Biochemist: Which surface of the target does this nanobody cover?

Structural biologist: It covers a patch of beta strands and adjoining loops on a DUF3048 domain-containing protein from an unclassified Cellulomonas. The structures and binding outcomes here all come from computational prediction, not from measurement.

Biochemist: These are the starting sequences, numbered straight along each chain with no antibody numbering scheme.

Target: MVGGTPAGAVNITMSGYSQPSWTWDGGSGTWLRSEGGTPAVVRSGARLAATNVVVLRVTLVDTGTRDPAGNPVPETVLTGSGEALVATGGKTVKGTWTKGAKPEVLKLTGTDGQPVSLAPGNTWVEMVPTNGSVTAG

Starting nanobody: QVQLVESGGGLVQAGGSLRLSCVVSGSTFDNYVLGWYRQAPGKQRELVAAILSGGFTDYVDSVKGRFTISKDNAKKTVYLQMNSLKPEDTADYFCNLRSFLSPKNSVWGQGTQVTVSS

This is the structural model for those sequences.
Amino acid sequence: MVGGTPAGAVNITMSGYSQPSWTWDGGSGTWLRSEGGTPAVVRSGARLAATNVVVLRVTLVDTGTRDPAGNPVPETVLTGSGEALVATGGKTVKGTWTKGAKPEVLKLTGTDGQPVSLAPGNTWVEMVPTNGSVTAG
Amino acid sequence: QVQLVESGGGLVQAGGSLRLSCVVSGSTFDNYVLGWYRQAPGKQRELVAAILSGGFTDYVDSVKGRFTISKDNAKKTVYLQMNSLKPEDTADYFCNLRSFLSPKNSVWGQGTQVTVSS
């Protein structure tokens, strides 16, 4: 029942090398994913799509994990709370997320303190570091 | 214990501007949602604008383009700049602070009155 703000796109910068975006397709009622401007597709060639996109602003920690070249591979903190942006039905709703330890579920709360509802369909979760960016428009 | 003190209300003519302040004390001023609410006589209190500690902002449709919420972390203060005021903006304005975790940690200020004359 939350109204939200109309948006045609959700643009994310996770790093200089990872820039996913989601474009609302009113015809299908879904958001279509691109990476760095390149359309994402599934194995059949169809666009990678989601009814709902949930963006979680998350903290990264360096756990000492390194890739084969020796660069840090930080890990996402998956419990606690943070800011959230929920894209559903061609609109975005800003709020917060909370999640405790398993088996506790992720909770999404709007700026008004009320639960945020998702439309029936699949949901894609983007975990964006606090030093990344999220815009909608 | 967390306290919120609003200021900046007053009487202004339609089309005028006011800037409300909400000073927060007794809080770490992190991981919060701060909302400005308003309540006209005989009406329920309604959210007007919100700012999250990470910088996201949100507004009710009737004030979009006219009101701007902002914060100053060093002063632990949140502002509501109200431009192009209309008589229907007349109300008591309250700030509310809650942590990300629970509405039951919610704190209200005492309020500041805004009166917009035609």

In the binder's CDR3, Arg98 hydrogen-bonds to the backbone of target Gly110 and Thr111. Would the Arg98Tyr variant be a stronger or a weaker candidate?

Structural biologist: Much weaker, it seems, and no reliable binding mode emerges. Arginine can offer hydrogen bonds to backbone carbonyls from the end of a flexible chain, which a rigid phenol probably cannot reproduce.

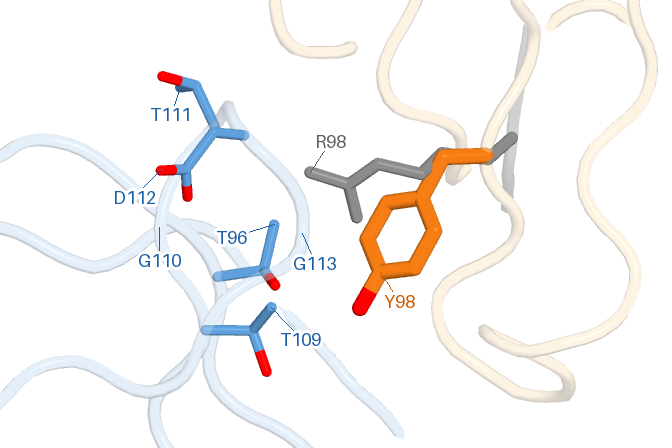
Arg98Tyr beside target Gly110 and Thr111, with the old side chain gray, the new one orange and target residues blue. These views use one predicted model apiece and draw its polar contacts as dashes; the discussion ignores those that don't recur across predictions.

Biochemist: Should Arg98Gln, at that same backbone contact, bind worse than the starting design?

Structural biologist: Yes, far worse by prediction, again without a dependable pose. Glutamine can donate hydrogen bonds, but it is shorter and neutral, so arginine's reach or charge may be needed.

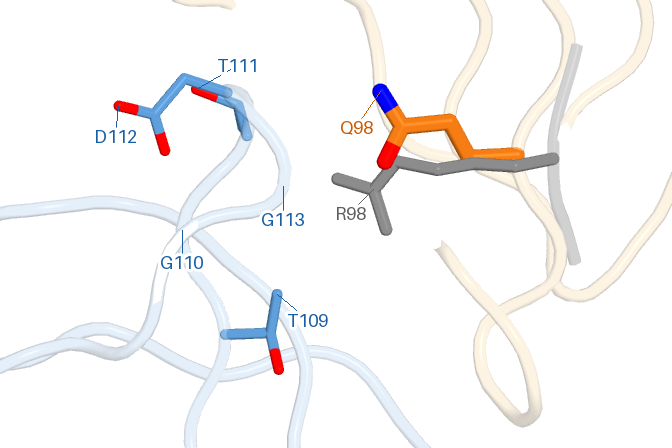
Arg98Gln near target Gly110, Thr111 and Asp112.

Biochemist: The binder's Leu52, in CDR2, rests against target Glu83 and Gly95. Is Leu52Tyr a good or a bad idea for binding?

Structural biologist: A bad one: predicted affinity drops sharply, and the complex becomes uncertain. Leucine lies close to the strand at a glycine, where a longer, polar-tipped ring may not fit.

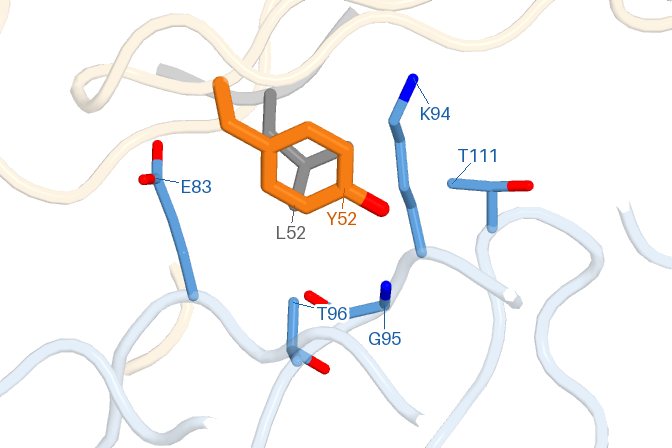
Leu52Tyr with target Glu83, Lys94 and Gly95.

Biochemist: Phe56, also in CDR2, lies against target Arg57, Glu83 and Lys94. How would Phe56Tyr change the interaction?

Structural biologist: It is predicted to weaken it greatly, leaving no trustworthy pose. Only a hydroxyl is added. Perhaps that lands where it has no partner, but the contacts don't settle the cause.

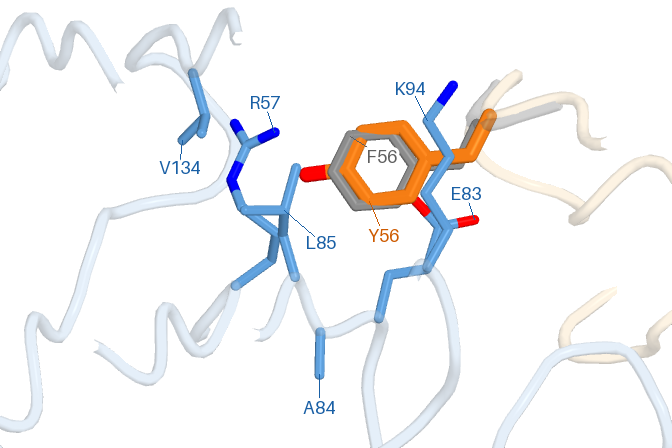
Phe56Tyr among target Arg57, Glu83, Leu85 and Lys94.

Biochemist: Its neighbour Gly55 makes a backbone hydrogen bond to target Glu83. What consequence does Gly55Tyr have?

Structural biologist: Predicted binding becomes much weaker, and the nanobody cannot be placed with confidence. Glycine allows backbone angles that other residues resist, so tyrosine may distort this turn.

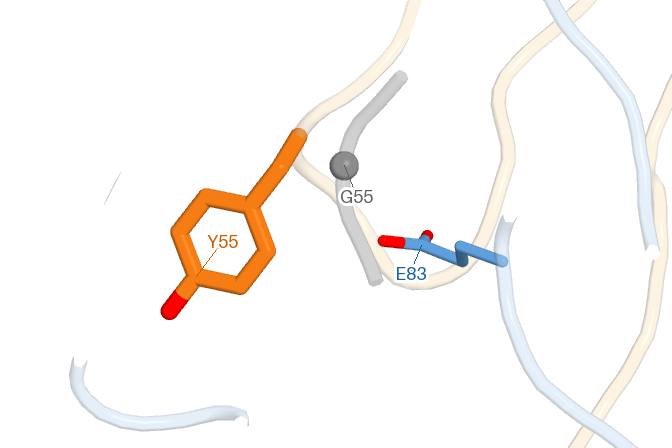
Gly55Tyr next to target Glu83.

Biochemist: In CDR3, Leu101 only grazes target Ser81 and Thr98. Would Leu101Glu make a stronger or a weaker candidate?

Structural biologist: Stronger, the prediction says, and it becomes the current lead. Glu101 settles against Ser81, while the binder's Asn31 gains hydrogen bonds to that serine's side chain and backbone. This polar edge plausibly suits glutamate better than a poorly buried leucine.

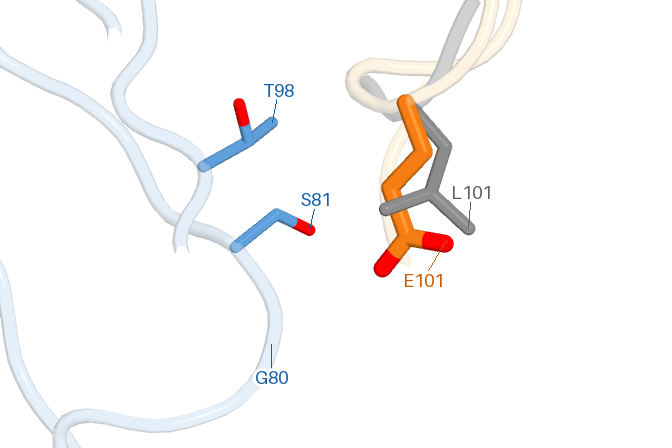
Leu101Glu near target Gly80, Ser81 and Thr98.

Biochemist: Next door, Phe100 covers target Ser81, Gly82, Glu83 and Thr96. Should Phe100Tyr bind worse than the current lead?

Structural biologist: No, about the same is expected, so phenylalanine stays. Tyrosine keeps most of the footprint but leaves Glu83. Binder Leu47 and Asp58 pick up target Met1, while Phe56 loses a backbone hydrogen bond it makes to Glu83 in the lead. Those changes may cancel.

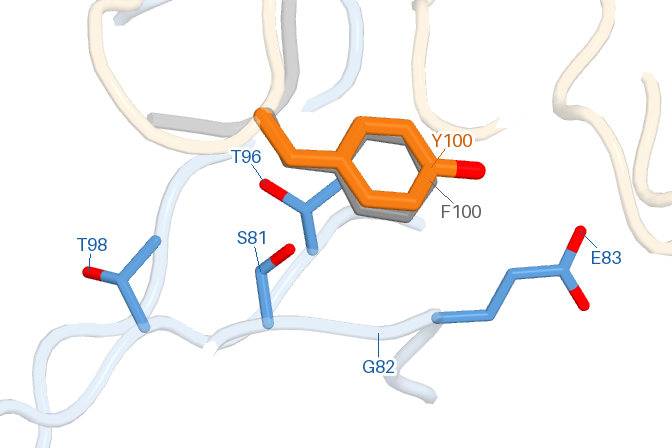
Phe100Tyr over target Ser81, Gly82, Glu83 and Thr96.

Biochemist: Ser53 in CDR2 just brushes target Glu83. Good idea or bad idea, Ser53Glu?

Structural biologist: Bad, as modelled binding drops. Glu53 makes a backbone hydrogen bond to Glu83, but binder Gly55 and Phe56 lose theirs. Bringing one carboxylate near another may shift the loop.

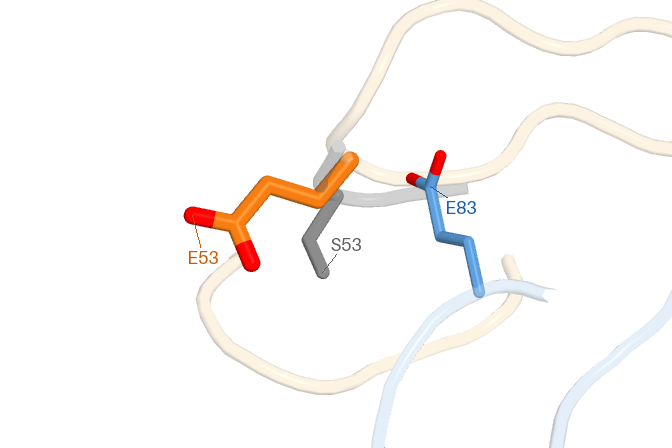
Ser53Glu beside target Glu83.

Biochemist: Asn31, in CDR1, now hydrogen-bonds to the side chain and backbone of target Ser81. How would Asn31Asp change things?

Structural biologist: It would weaken predicted binding severely, with no credible complex. Aspartate keeps the shape but cannot donate a side-chain hydrogen bond. Its charge may also be unwelcome near target Glu83 and the binder's own Glu101.

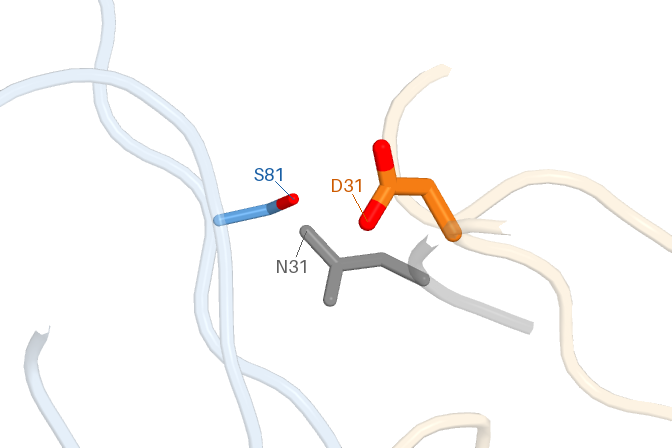
Asn31Asp with target Ser81.

Biochemist: In the current lead, CDR2's Ala50 makes only light contact with target Thr111. What does Ala50Met do to binding?

Structural biologist: It becomes far weaker in the prediction, and the pose is unresolved. A light contact need not mean spare room, and methionine probably crowds the target's loop.

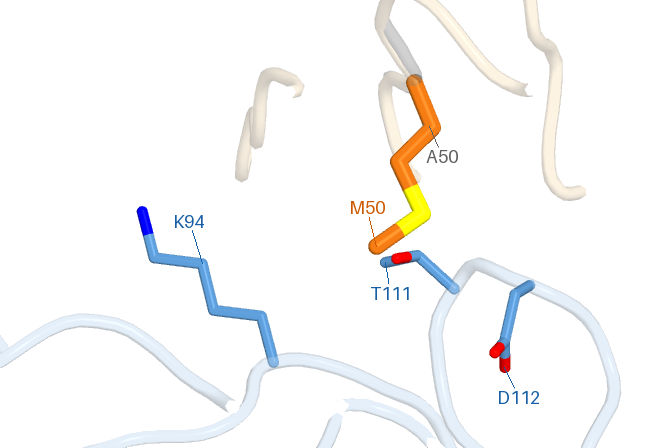
Ala50Met laid onto the earlier design's pose, near target Lys94, Thr111 and Asp112.

Biochemist: With Glu101 present, Arg98 hydrogen-bonds to the backbone of target Thr111. Is Arg98Tyr a stronger or a weaker candidate in this setting?

Structural biologist: Far weaker, it appears, once more with no convincing pose. The mutation fares poorly in both backgrounds, which suggests that arginine anchors this loop.

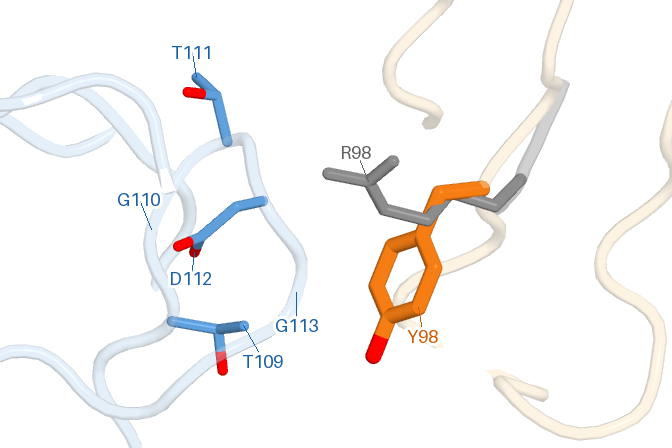
Arg98Tyr by target Gly110, Thr111 and Asp112.

Biochemist: Val33 in CDR1 skims target Thr96 and Thr111. Should we expect Val33Phe to bind worse than the current lead?

Structural biologist: Yes, much worse, and the modelled placement is unreliable. The space by those threonines probably holds a small branched side chain but not a phenyl ring.

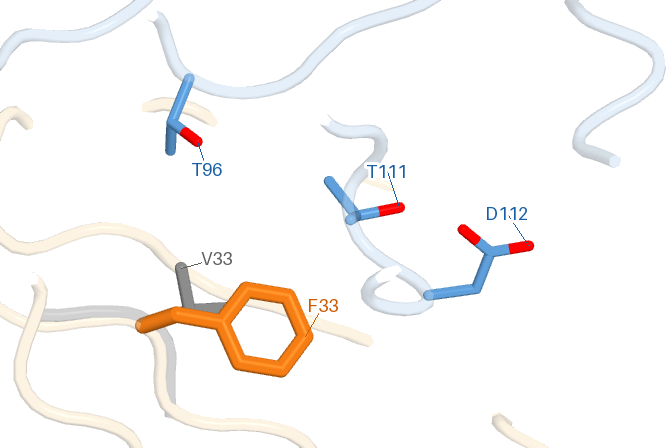
Val33Phe laid onto the earlier design's pose, near target Thr96, Thr111 and Asp112.

Biochemist: Phe56 currently touches target Arg57, Glu83, Ala84, Leu85, Lys94 and Val134, with a backbone hydrogen bond to Glu83. Is Phe56Trp a good or a bad idea?

Structural biologist: Good: predicted affinity rises, and this variant takes over as the current lead. Tryptophan meets the same residues, and binder Asp58 gains contact with target Met1, although the backbone bond to Glu83 goes, as does Asn31's bond to the Ser81 backbone. The broader ring may cover the nonpolar groups and the stems of Arg57 and Lys94 more fully. Size alone therefore seems an unlikely explanation for tyrosine's result, though that was in another background.

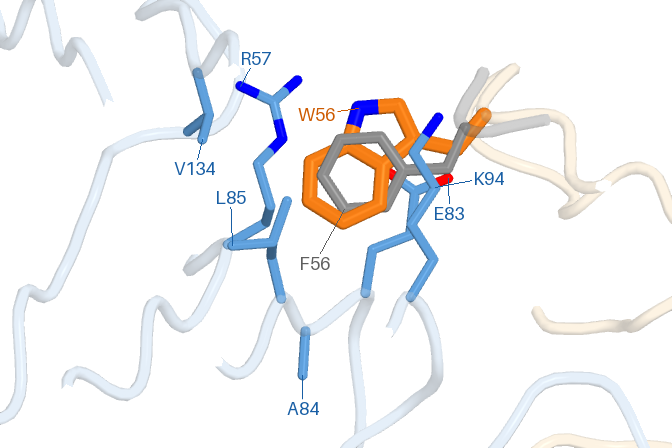
Phe56Trp among target Arg57, Glu83, Ala84, Leu85, Lys94 and Val134.

Biochemist: That leaves Asn31 bonded to the side chain of target Ser81. How would Asn31His alter the interaction?

Structural biologist: It likely wouldn't, by the prediction, so asparagine is retained. Histidine keeps the hydrogen bond, and binder Arg98 adds contact with target Gly113. Unlike aspartate, both residues can donate hydrogen bonds and neither is negative, which may be what matters.

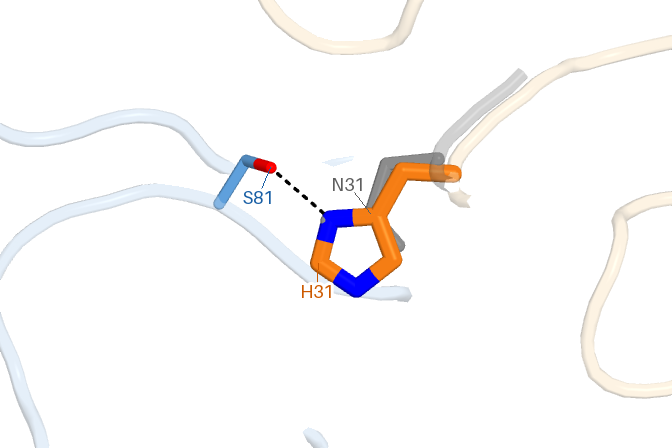
Asn31His beside target Ser81.

Biochemist: Phe100 still spans target Ser81, Gly82, Glu83 and Thr96. What consequence does Phe100Tyr have with Trp56 in place?

Structural biologist: Computed binding becomes stronger, making this the current lead. Tyr100 gives up Ser81, keeps its other contacts and hydrogen-bonds to Glu83. Binder Arg98 also meets target Gly113, and Glu101 meets Gly80. The new bond, absent when this mutation was neutral, probably explains the gain. Trp56 is the only sequence difference between the two cases, so it may seat the binder slightly differently.

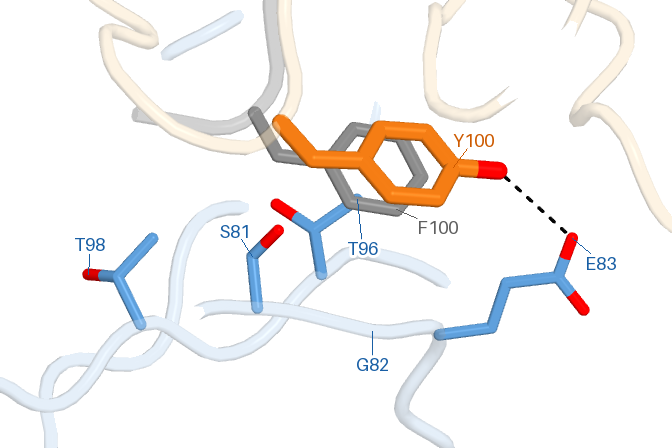
Phe100Tyr against target Ser81, Gly82, Glu83 and Thr96.

Biochemist: Gly54 in CDR2 makes a backbone hydrogen bond to target Glu83. Would Gly54Ala be a stronger or a weaker candidate?

Structural biologist: Stronger, it seems from the model, and it is carried forward as the current lead. Alanine preserves the bond and nestles against target Arg57 and Glu83. Binder Leu52 regains contact with Gly95, while Glu101 leaves Gly80. The methyl group probably fills a small gap and may steady the turn.

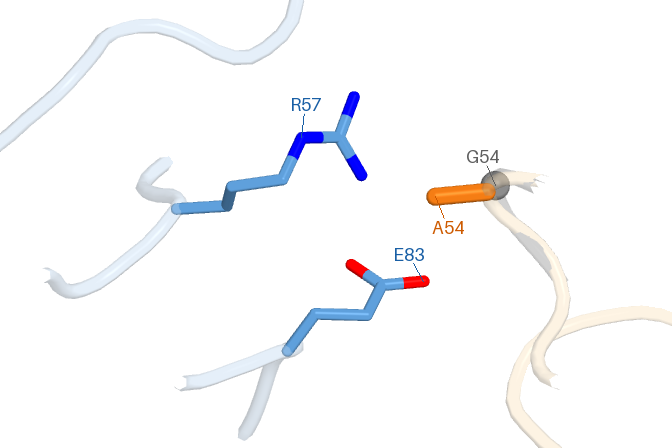
Gly54Ala beside target Arg57 and Glu83.

Biochemist: Tyr100 lies over target Gly82, Glu83 and Thr96 and hydrogen-bonds to Glu83. Should Tyr100His bind worse than the current lead?

Structural biologist: Yes, it is predicted to be far worse. Histidine still touches Glu83 and Thr96 but loses Gly82 and the hydrogen bond. Binder Ser53 gains hydrogen bonds to Glu83, while Ala54 no longer rests against it. Since phenylalanine serves here without a hydroxyl, the smaller, more polar ring probably costs packing as well as the bond.

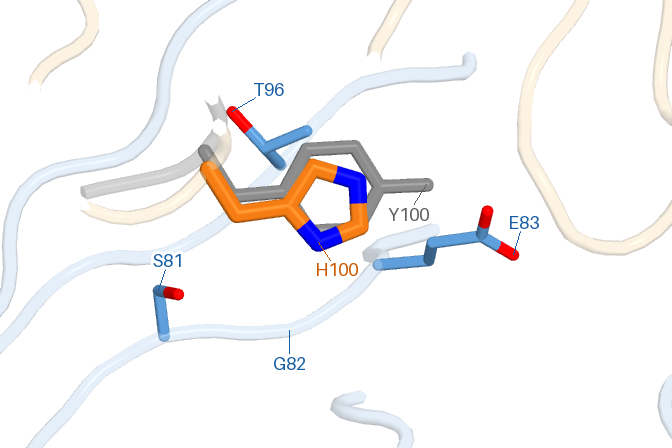
Tyr100His near target Gly82, Glu83 and Thr96.

Biochemist: Which design comes out best overall?

Structural biologist: The one carrying Leu101Glu, Phe56Trp, Phe100Tyr and Gly54Ala. It is predicted to bind far better than the starting nanobody, with a confidently modelled interface.

Final nanobody: QVQLVESGGGLVQAGGSLRLSCVVSGSTFDNYVLGWYRQAPGKQRELVAAILSAGWTDYVDSVKGRFTISKDNAKKTVYLQMNSLKPEDTADYFCNLRSYESPKNSVWGQGTQVTVSS

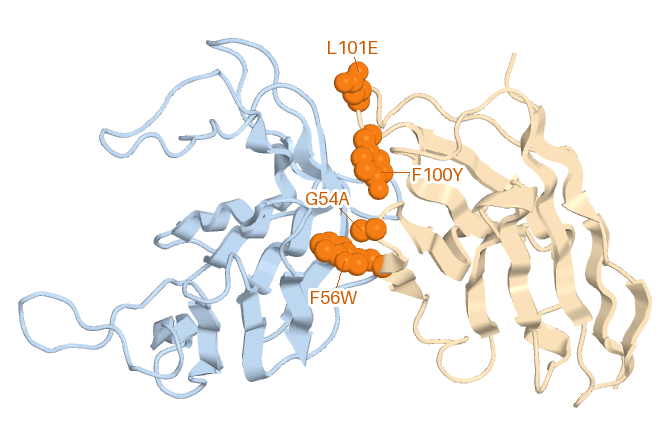
The whole final complex, with the target pale blue, the binder pale orange and side chains that differ from the start as orange spheres.

Biochemist: So what does this target want from a binder?

Structural biologist: The predictions favor surrounding target Glu83 with close packing and hydrogen-bond donors, supplied here by the backbone of Ala54 and by Tyr100. They favor tryptophan at binder position 56, against target Arg57, Leu85 and Lys94, and arginine at 98, reaching the backbone of Gly110 and Thr111. Tyrosine at 100 shows its advantage once Trp56 is present. At the edge, glutamate is preferred to leucine at 101, and either asparagine or histidine serves at 31. Binder Leu47, Thr57, Asp58 and Pro103 also make contacts, but no variant tests them.

The predictions argue against enlarging Val33, Ala50, Leu52 or Gly55 with bulky side chains, and against acidic residues at 31 or 53. They also disfavor replacing Arg98, or placing histidine at 100 or tyrosine at 56, although that last mutation was examined only in the starting design.